User: The target is a putative nickel-responsive regulator.

Target sequence: MKKSNTTAEAGIARLSLSLPNGLAAALDGLVKDKGAASRSALVADLVRDAVTEHRSRKGRQKIAGTVTLVYDHHARNLQAKLTDLQHGAEGLIVSVMHVHLSHHDCLEVLAVRGAAHKVRTLADRLGAVRGVKHAKLTITTTAEHQGQP

Starting nanobody, numbered sequentially: EVQLVESGGGLVQPGGSLTLSCAASGFTVSGYIMAWYRQAPGKKRELVAGIFSTGVLRYMDSVKGRFTISRDNAKNSVYLQMNSLRAEDTAVYYCATNSNRYRFGVNNPESMDLWGQGTLVTVSS

This is the structural model for those sequences.
Amino acid sequence: MKKSNTTAEAGIARLSLSLPNGLAAALDGLVKDKGAASRSALVADLVRDAVTEHRSRKGRQKIAGTVTLVYDHHARNLQAKLTDLQHGAEGLIVSVMHVHLSHHDCLEVLAVRGAAHKVRTLADRLGAVRGVKHAKLTITTTAEHQGQP
Amino acid sequence: EVQLVESGGGLVQPGGSLTLSCAASGFTVSGYIMAWYRQAPGKKRELVAGIFSTGVLRYMDSVKGRFTISRDNAKNSVYLQMNSLRAEDTAVYYCATNSNRYRFGVNNPESMDLWGQGTLVTVSS
């Protein structure tokens, strides 16, 4: 016990950070572009996202989010491969949106929910399919209480 | 400083083997997609193999069964074991990642924003 570590105060820890000059400038630009209340507020959001991702990789926390893919829809069997992977992921996919972006590119957005490692594995499998040009996973939480540590 | 440093390239005879290494510093490889690309003279840079944070693997068709990508989290490194090398495998090999761990596309080199300097592999016939 000890020490000092009184999380009961629910206070704010003071930290000093050193960043390479270019990254520090990019951070300040991001603060402005996102309209963050302060550098500290943006950093807190970034750290919270990293902590959520770390816990997701450890297994069983339920998460919600989206998987966004861009691919060339002219590949004859690409849609069938994506559909087969989605069928193997029953229970994770809530809905799917298909958009033709151009003559060659299709956007697909999958709304997903489930155990974090299963969602991440599905995302990785979709991103590994030949013909997928871009893949991004966006995660949020489904916890009743916000303010995760 | 965030860096990727490749090593292990060299001259090898057809049918030979070579192991490439990619040592990362400034971030932990286990959280990111890591991939090998190659560029032969006059050609576009192309995917060779990728390993996702979950362990999902991706190989280009021409190297399946001959090359193996692996990750050693304790050494913060990624490896490409290349067996049964052919003249057409001659290229500069690059290790790459995306600094945003939520981006995980591997098939298009333009998805990657952090690259090593490359290591030359020459397969002489």
């Amino acid at each position: 016990m000890k020490k000092s570590n009184t999380t009961a105060e629910a206070g704010i820890a003071r930290l000093s950070l050193s960043l390479p000059n270019g990254l520090a400038a990019a951070l300040d630009g991001l603060v402005k572009d996102k309209g963050a209340a302060s550098r500290s507020a943006l950093v807190a959001d970034l750290v919270r996202d990293a902590v959520t991702e770390h816990r997701s990789r450890k297994g069983r926390q339920k998460i919600a989010g989206t998987v966004t893919l861009v691919y060339d829809h002219h590949a004859r069997n690409l849609q069938a491969k994506l559909t087969d992977l989605q069928h193997g992921a029953e229970g994770l996919i809530v809905s799917v949106m298909h958009v033709h972006l151009s003559h060659h590119d299709c956007l697909e957005v999958l709304a997903v929910r489930g155990a974090a490692h299963k969602v991440r594995t599905l995302a990785d499998r979709l991103g590994a399919v030949r013909g997928v040009k871009h893949a991004k996973l966006t995660i949020t939480t489904t916890a009743e209480h916000q303010g995760q540590p | 400083e965030v860096q990727l440093v490749e090593s292990g390239g060299g001259l090898v005879q057809p049918g030979g083997s070579l192991t490439l290494s990619c040592a990362a510093s400034g971030f932990t490889v286990s959280g990111y997609i890591m991939a090998w690309y190659r560029q032969a003279p006059g050609k576009k840079r192309e995917l060779v193999a990728g390993i996702f944070s979950t362990g999902v693997l991706r190989y280009m068709d021409s190297v399946k069964g001959r090359f193996t990508i692996s990750r050693d989290n304790a050494k913060n490194s990624v490896y490409l074991q290349m067996n049964s090398l052919r003249a057409e495998d001659t290229a500069v090999y690059y290790c790459a990642t995306n600094s945003n761990r939520y981006r995980f596309g591997v098939n298009n080199p333009e998805s990657m924003d952090l690259w090593g300097q490359g290591t030359l592999v020459t397969v002489s016939s």

Model: All structures and outcomes here come from computation rather than measurement.

User: What does S99->T do in the binder's CDR3?

Model: It is predicted to be tolerated, without benefit. Neither side chain keeps steady contact with the target, so the added methyl probably has nothing to engage. The starting design remains the parent, the best so far.

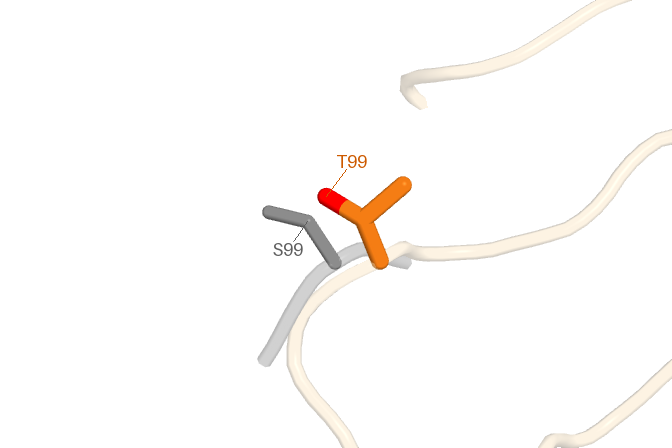
S99->T, with the old side chain gray and the new orange; target residues, blue in close-ups, are too distant to appear. These views use one predicted model apiece and draw its polar contacts as dashes; some don't hold up in repeat predictions, and the text doesn't count them.

User: What about G31->Y in CDR1 with Y102->N in CDR3?

Model: This variant ranks about level and is not kept. Y31 rests against target R57, which glycine only grazed. N102 keeps the backbone pairing with target L137 and bonds to R120, but loses tyrosine's bond to D49 and packing on E53, L137 and I139. Binder R101 also loses contact with target E53 and R120. Gains and losses may cancel.

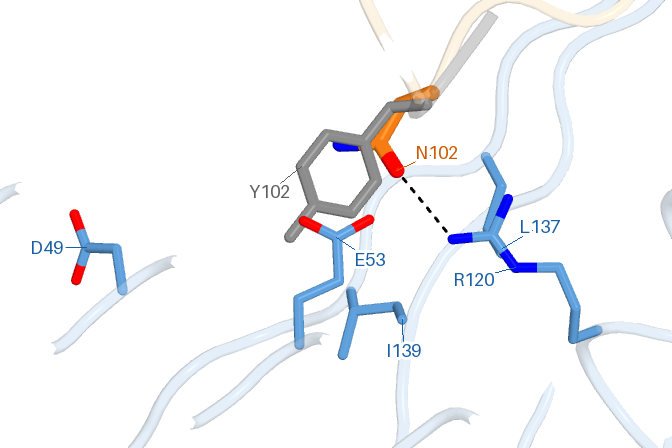
Y102->N among target D49, E53, R120, L137 and I139.

User: And F104->Y with N107->W, both in CDR3?

Model: Predicted affinity falls sharply, and no reliable binding arrangement emerges. In the parent, F104 lies between the target's helix (A123, D124, G127) and strand (A135 to L137), while N107 hydrogen-bonds to the backbone of target V129 and V132. Extra bulk may not fit, though neither replacement can be blamed alone.

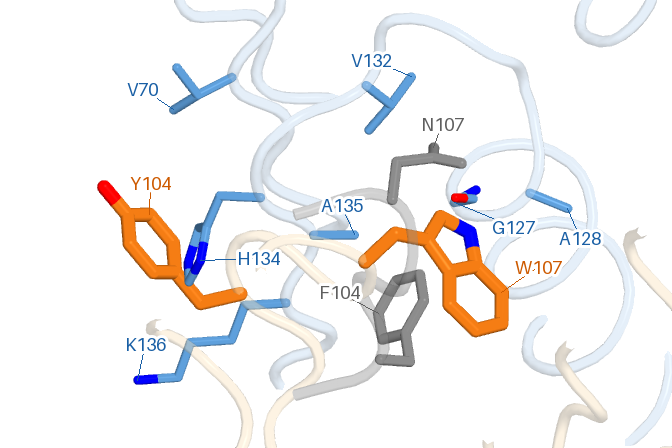
F104->Y and N107->W overlaid on the parent's pose, near target G127, V132 and A135.

User: How does T54->S in CDR2 fare?

Model: It is predicted to improve binding, and this variant becomes the parent. Serine preserves the backbone and side-chain hydrogen bonds to target D124, while its packing shifts from R120 to T121. Shedding the methyl may let the hydroxyl sit more comfortably against the helix.

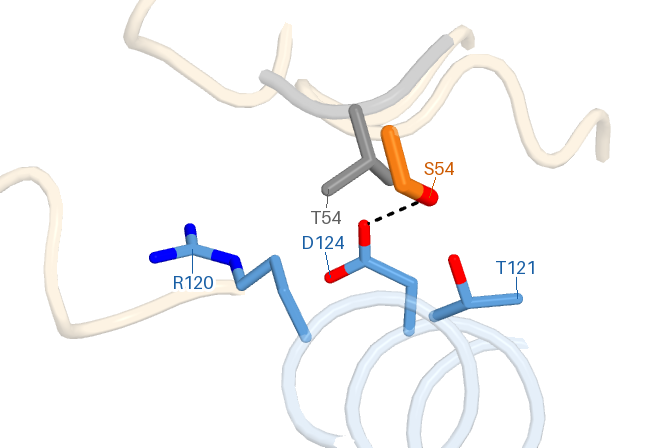
T54->S beside target R120, T121 and D124.

User: What happens with F104->V?

Model: Predicted affinity rises, so V104 is carried forward. Valine packs against just A123 and A135 of the target, keeping the backbone bond to A135, and binder G105 gains its own backbone bond to that residue. A compact, strand-favoring side chain plausibly lets the main chains pair more fully.

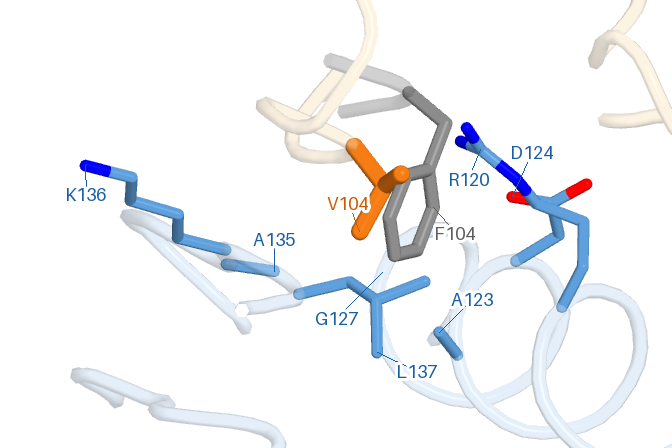
F104->V among target A123, D124, G127, A135 and L137.

User: And Y102->G?

Model: It is predicted to be tolerated, leaving the parent unchanged. Glycine gives up packing against target R120, L137 and I139, and binder S54 stops packing on target D124. The backbone bond to target L137 survives, suggesting that the ring is dispensable.

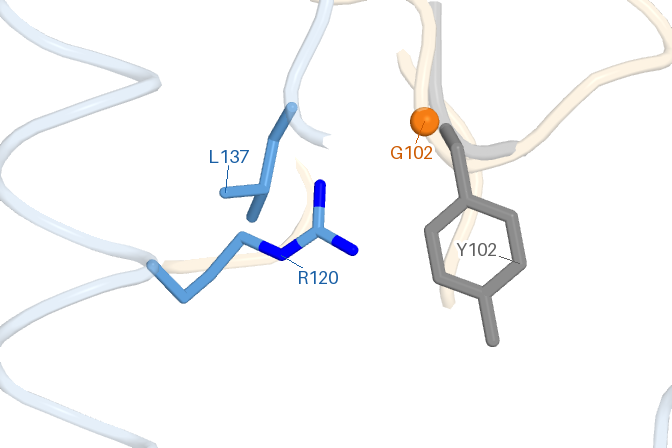
Y102->G near target R120 and L137, with the parent overlaid on the new pose.

User: What does S54->R do?

Model: It is predicted to be severely damaging, and the binder cannot be placed with confidence. Arginine might seem a natural partner for target D124, but it removes the hydroxyl that bonded there and is probably too long for the space beside T121.

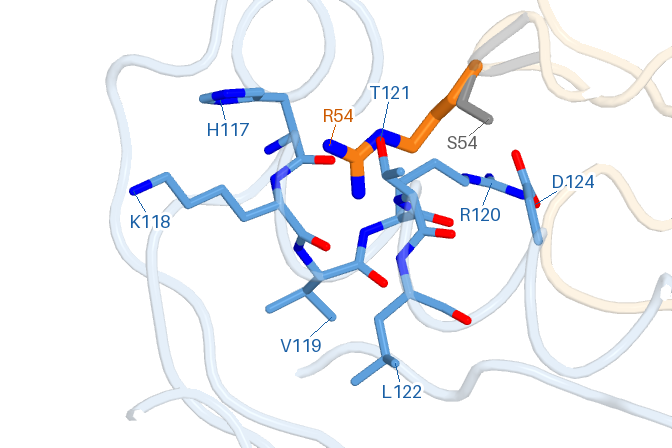
S54->R overlaid on the parent's pose, near target R120, T121 and D124.

User: How about Y102->P with R103->H in CDR3?

Model: The variant ranks lower. P102 still pairs with the backbone of target L137 but packs on K136 instead of R120, L137 and I139. H103, like arginine, only brushes the strand. Binder S54, R101 and V104 lose contacts with target T121, R120 and A123 respectively, so the pair may unsettle the fit against the helix.

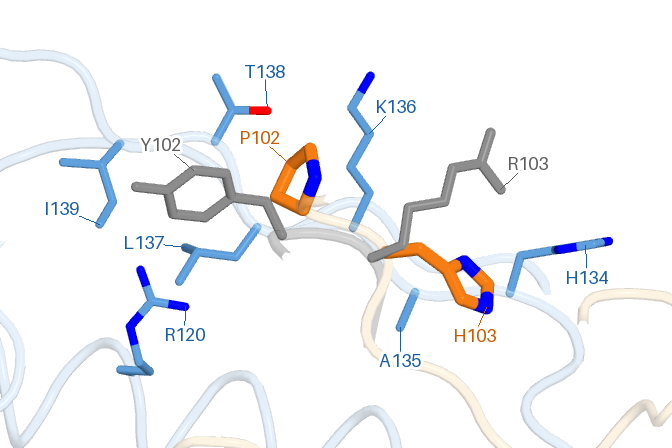
Y102->P and R103->H near target R120 and H134 through I139.

User: And F52->H in CDR2 with V106->L in CDR3?

Model: Together they are expected to hurt. H52 retains packing on target D124 and A128 but loses G127, while binder position 106 stays marginal either way. Binder S54 also loses packing on target T121 and D124. A smaller, polar ring may cover the helix less well, but its effect is not isolated.

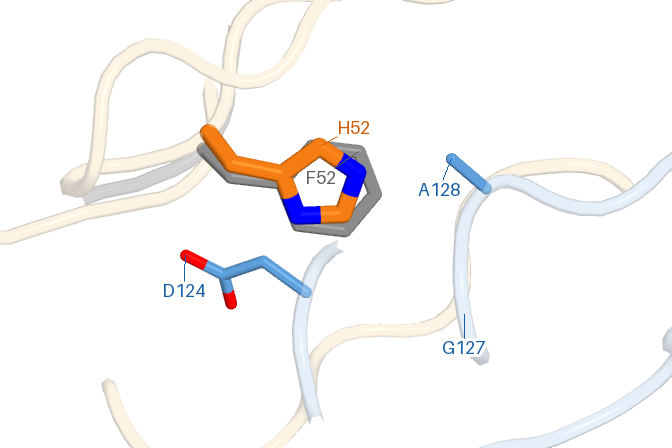
F52->H against target D124, G127 and A128.

User: What if Y102->G comes with N108->Y in CDR3?

Model: That combination is predicted to be advantageous and becomes the parent. Y108 lies against target K133, which asparagine scarcely reached, and G102 keeps the backbone bond to target L137. Binder R103 gains packing on target H134, although binder R101 approaches the like-charged target R57 and binder S54 loses packing on target D124. Since Y102->G alone was neutral, Y108 probably supplies the gain, perhaps by laying its ring along lysine's hydrocarbon stem.

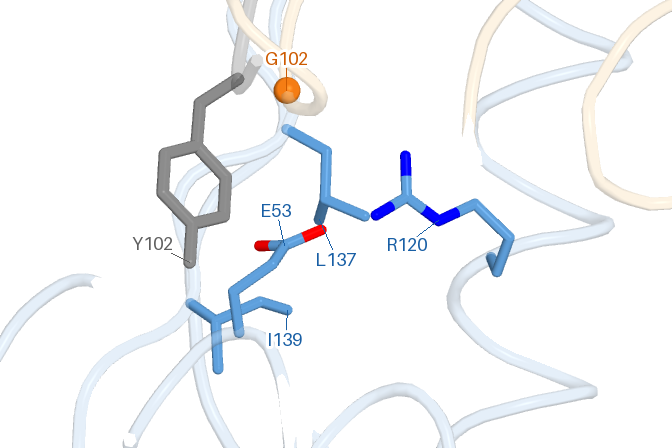
Y102->G near target E53, R120, L137 and I139.

User: What about V104->H with G105->Y?

Model: This variant ranks far lower, with no dependable model of the complex. Both parent residues bond to the backbone of target A135, and two rings could crowd that close pairing. Their separate effects are unknown.

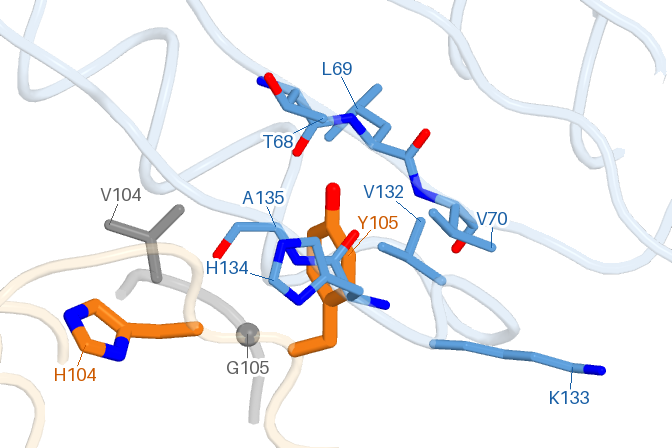
V104->H and G105->Y overlaid on the parent's pose, near target V70, H134 and A135.

User: And R101->G with G102->Y?

Model: They are predicted to impair binding. G101 keeps the backbone bond to target R120 but forfeits the salt bridge and packing with E53. Y102 packs against target E53, R57, L137 and I139, and binder G31 gains a bond to R57. The lost charge pair or a more flexible position 101 may outweigh these additions.

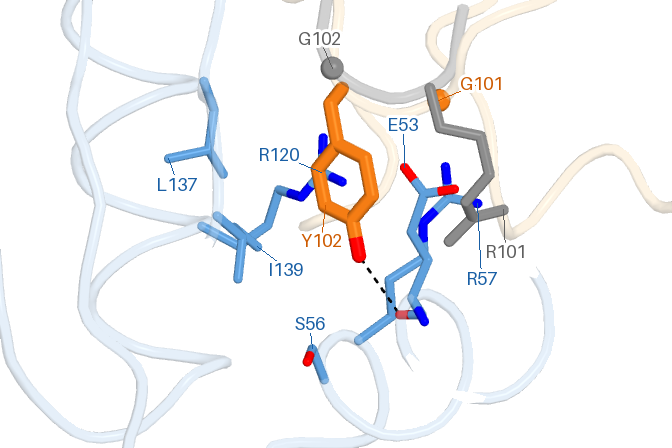
R101->G and G102->Y among target E53, R57, R120, L137 and I139.

User: How does N107->T fare?

Model: Predicted affinity falls steeply, and the binder's placement becomes uncertain. Asparagine's amide bonds to the target's loop backbone at V129 and V132. Threonine is polar too, but probably too short and branched to reproduce that geometry.

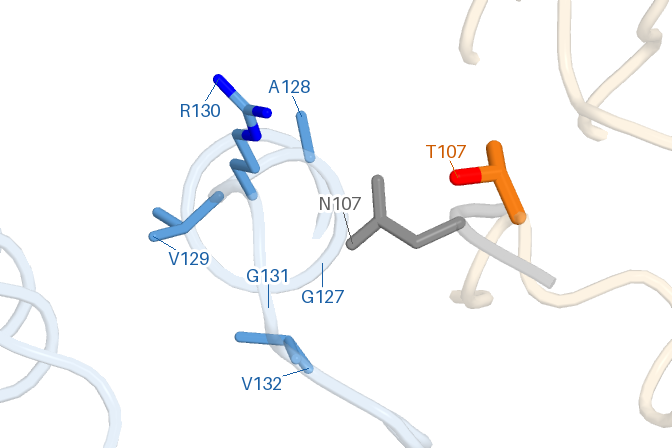
N107->T overlaid on the parent's pose, near target V129 through V132.

User: What about F52->N with G102->T?

Model: The pair is expected to hurt badly and yields no trustworthy pose. Asparagine removes the ring covering target D124 and A128, while threonine adds a branch where the binder pairs with target L137. Other residues preserve that pairing, so losing F52 is the likelier cause, though unproven.

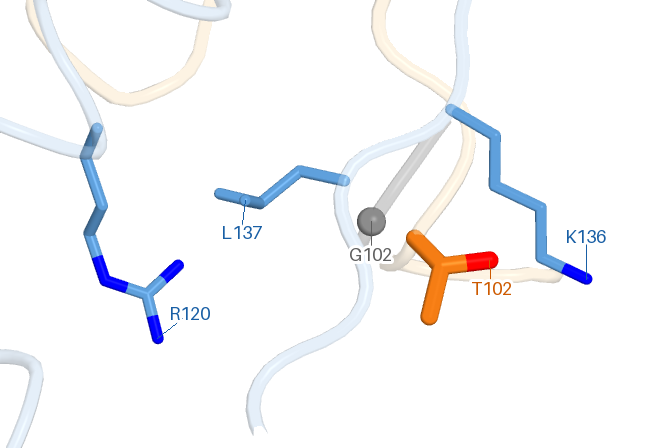
G102->T near target R120, K136 and L137.

User: And V56->W in CDR2?

Model: It ranks far below the parent. Tryptophan contacts target D124 and R125 just as valine does, while binder R58 loses packing against target R130. Bulk may matter, but these contacts do not explain so large a drop.

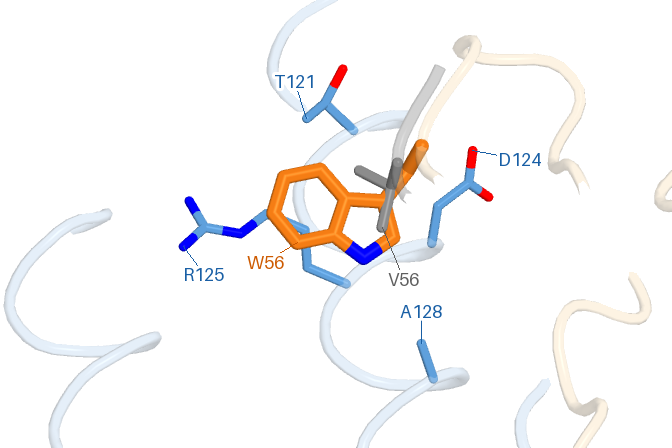
V56->W beside target T121, D124, R125 and A128.

User: What do R101->P and R103->Q do together?

Model: They are expected to help, and both are kept. P101 retains the backbone bond to target R120, losing the salt bridge with E53 but also the repulsion from R57. Q103 only skims target H134 and A135, whereas arginine packed on H134 and K136. Less positive charge near the target's basic residues, or a stiffer loop, could be responsible; neither replacement earns credit alone.

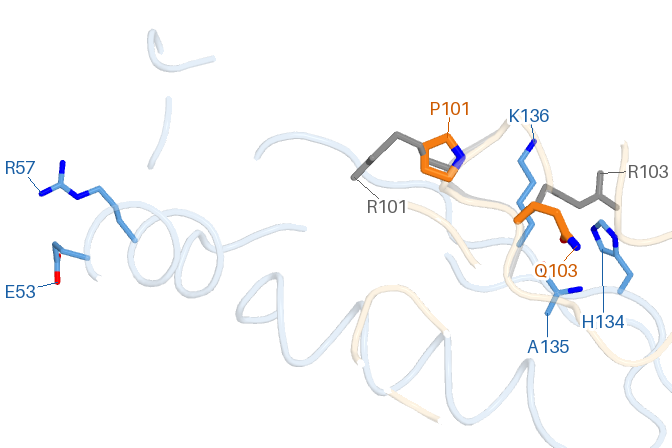
R101->P and R103->Q near target E53, R57, H134, A135 and K136.

User: Which design is best overall, and what does this target want?

Model: The best carries T54->S, R101->P, Y102->G, R103->Q, F104->V and N108->Y. It ranks far above the start, with a confidently predicted interface.

Its sequence: EVQLVESGGGLVQPGGSLTLSCAASGFTVSGYIMAWYRQAPGKKRELVAGIFSSGVLRYMDSVKGRFTISRDNAKNSVYLQMNSLRAEDTAVYYCATNSNPGQVGVNYPESMDLWGQGTLVTVSS

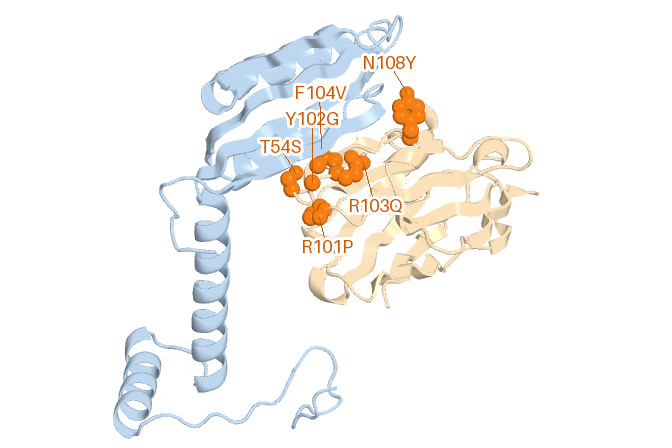
The final complex, with the target pale blue, the binder pale orange and changed side chains as orange spheres.

The predictions favor a CDR3 that pairs backbone to backbone with the target's strand, through binder G102 to target L137 and binder V104 and G105 to target A135. They prefer a compact hydrophobic residue at 104, asparagine at 107 for the target's loop, and probably an aromatic at 108 against target K133. Position 102 needs no large side chain, and uncharged P101 and Q103 are favored as a pair.

Along the target's helix, they favor the binder's aromatic F52, a small hydroxyl at 54 for target D124, and the modestly sized V56. Binder R58 and framework D61 contact target R130, the latter through a salt bridge, though neither was varied.

The predictions argue against arginine at binder position 54, tryptophan at 56 and threonine at 107. On the weaker evidence of paired replacements, they also discourage polar residues at 52, proline at 102 with histidine at 103, and rings at both 104 and 105.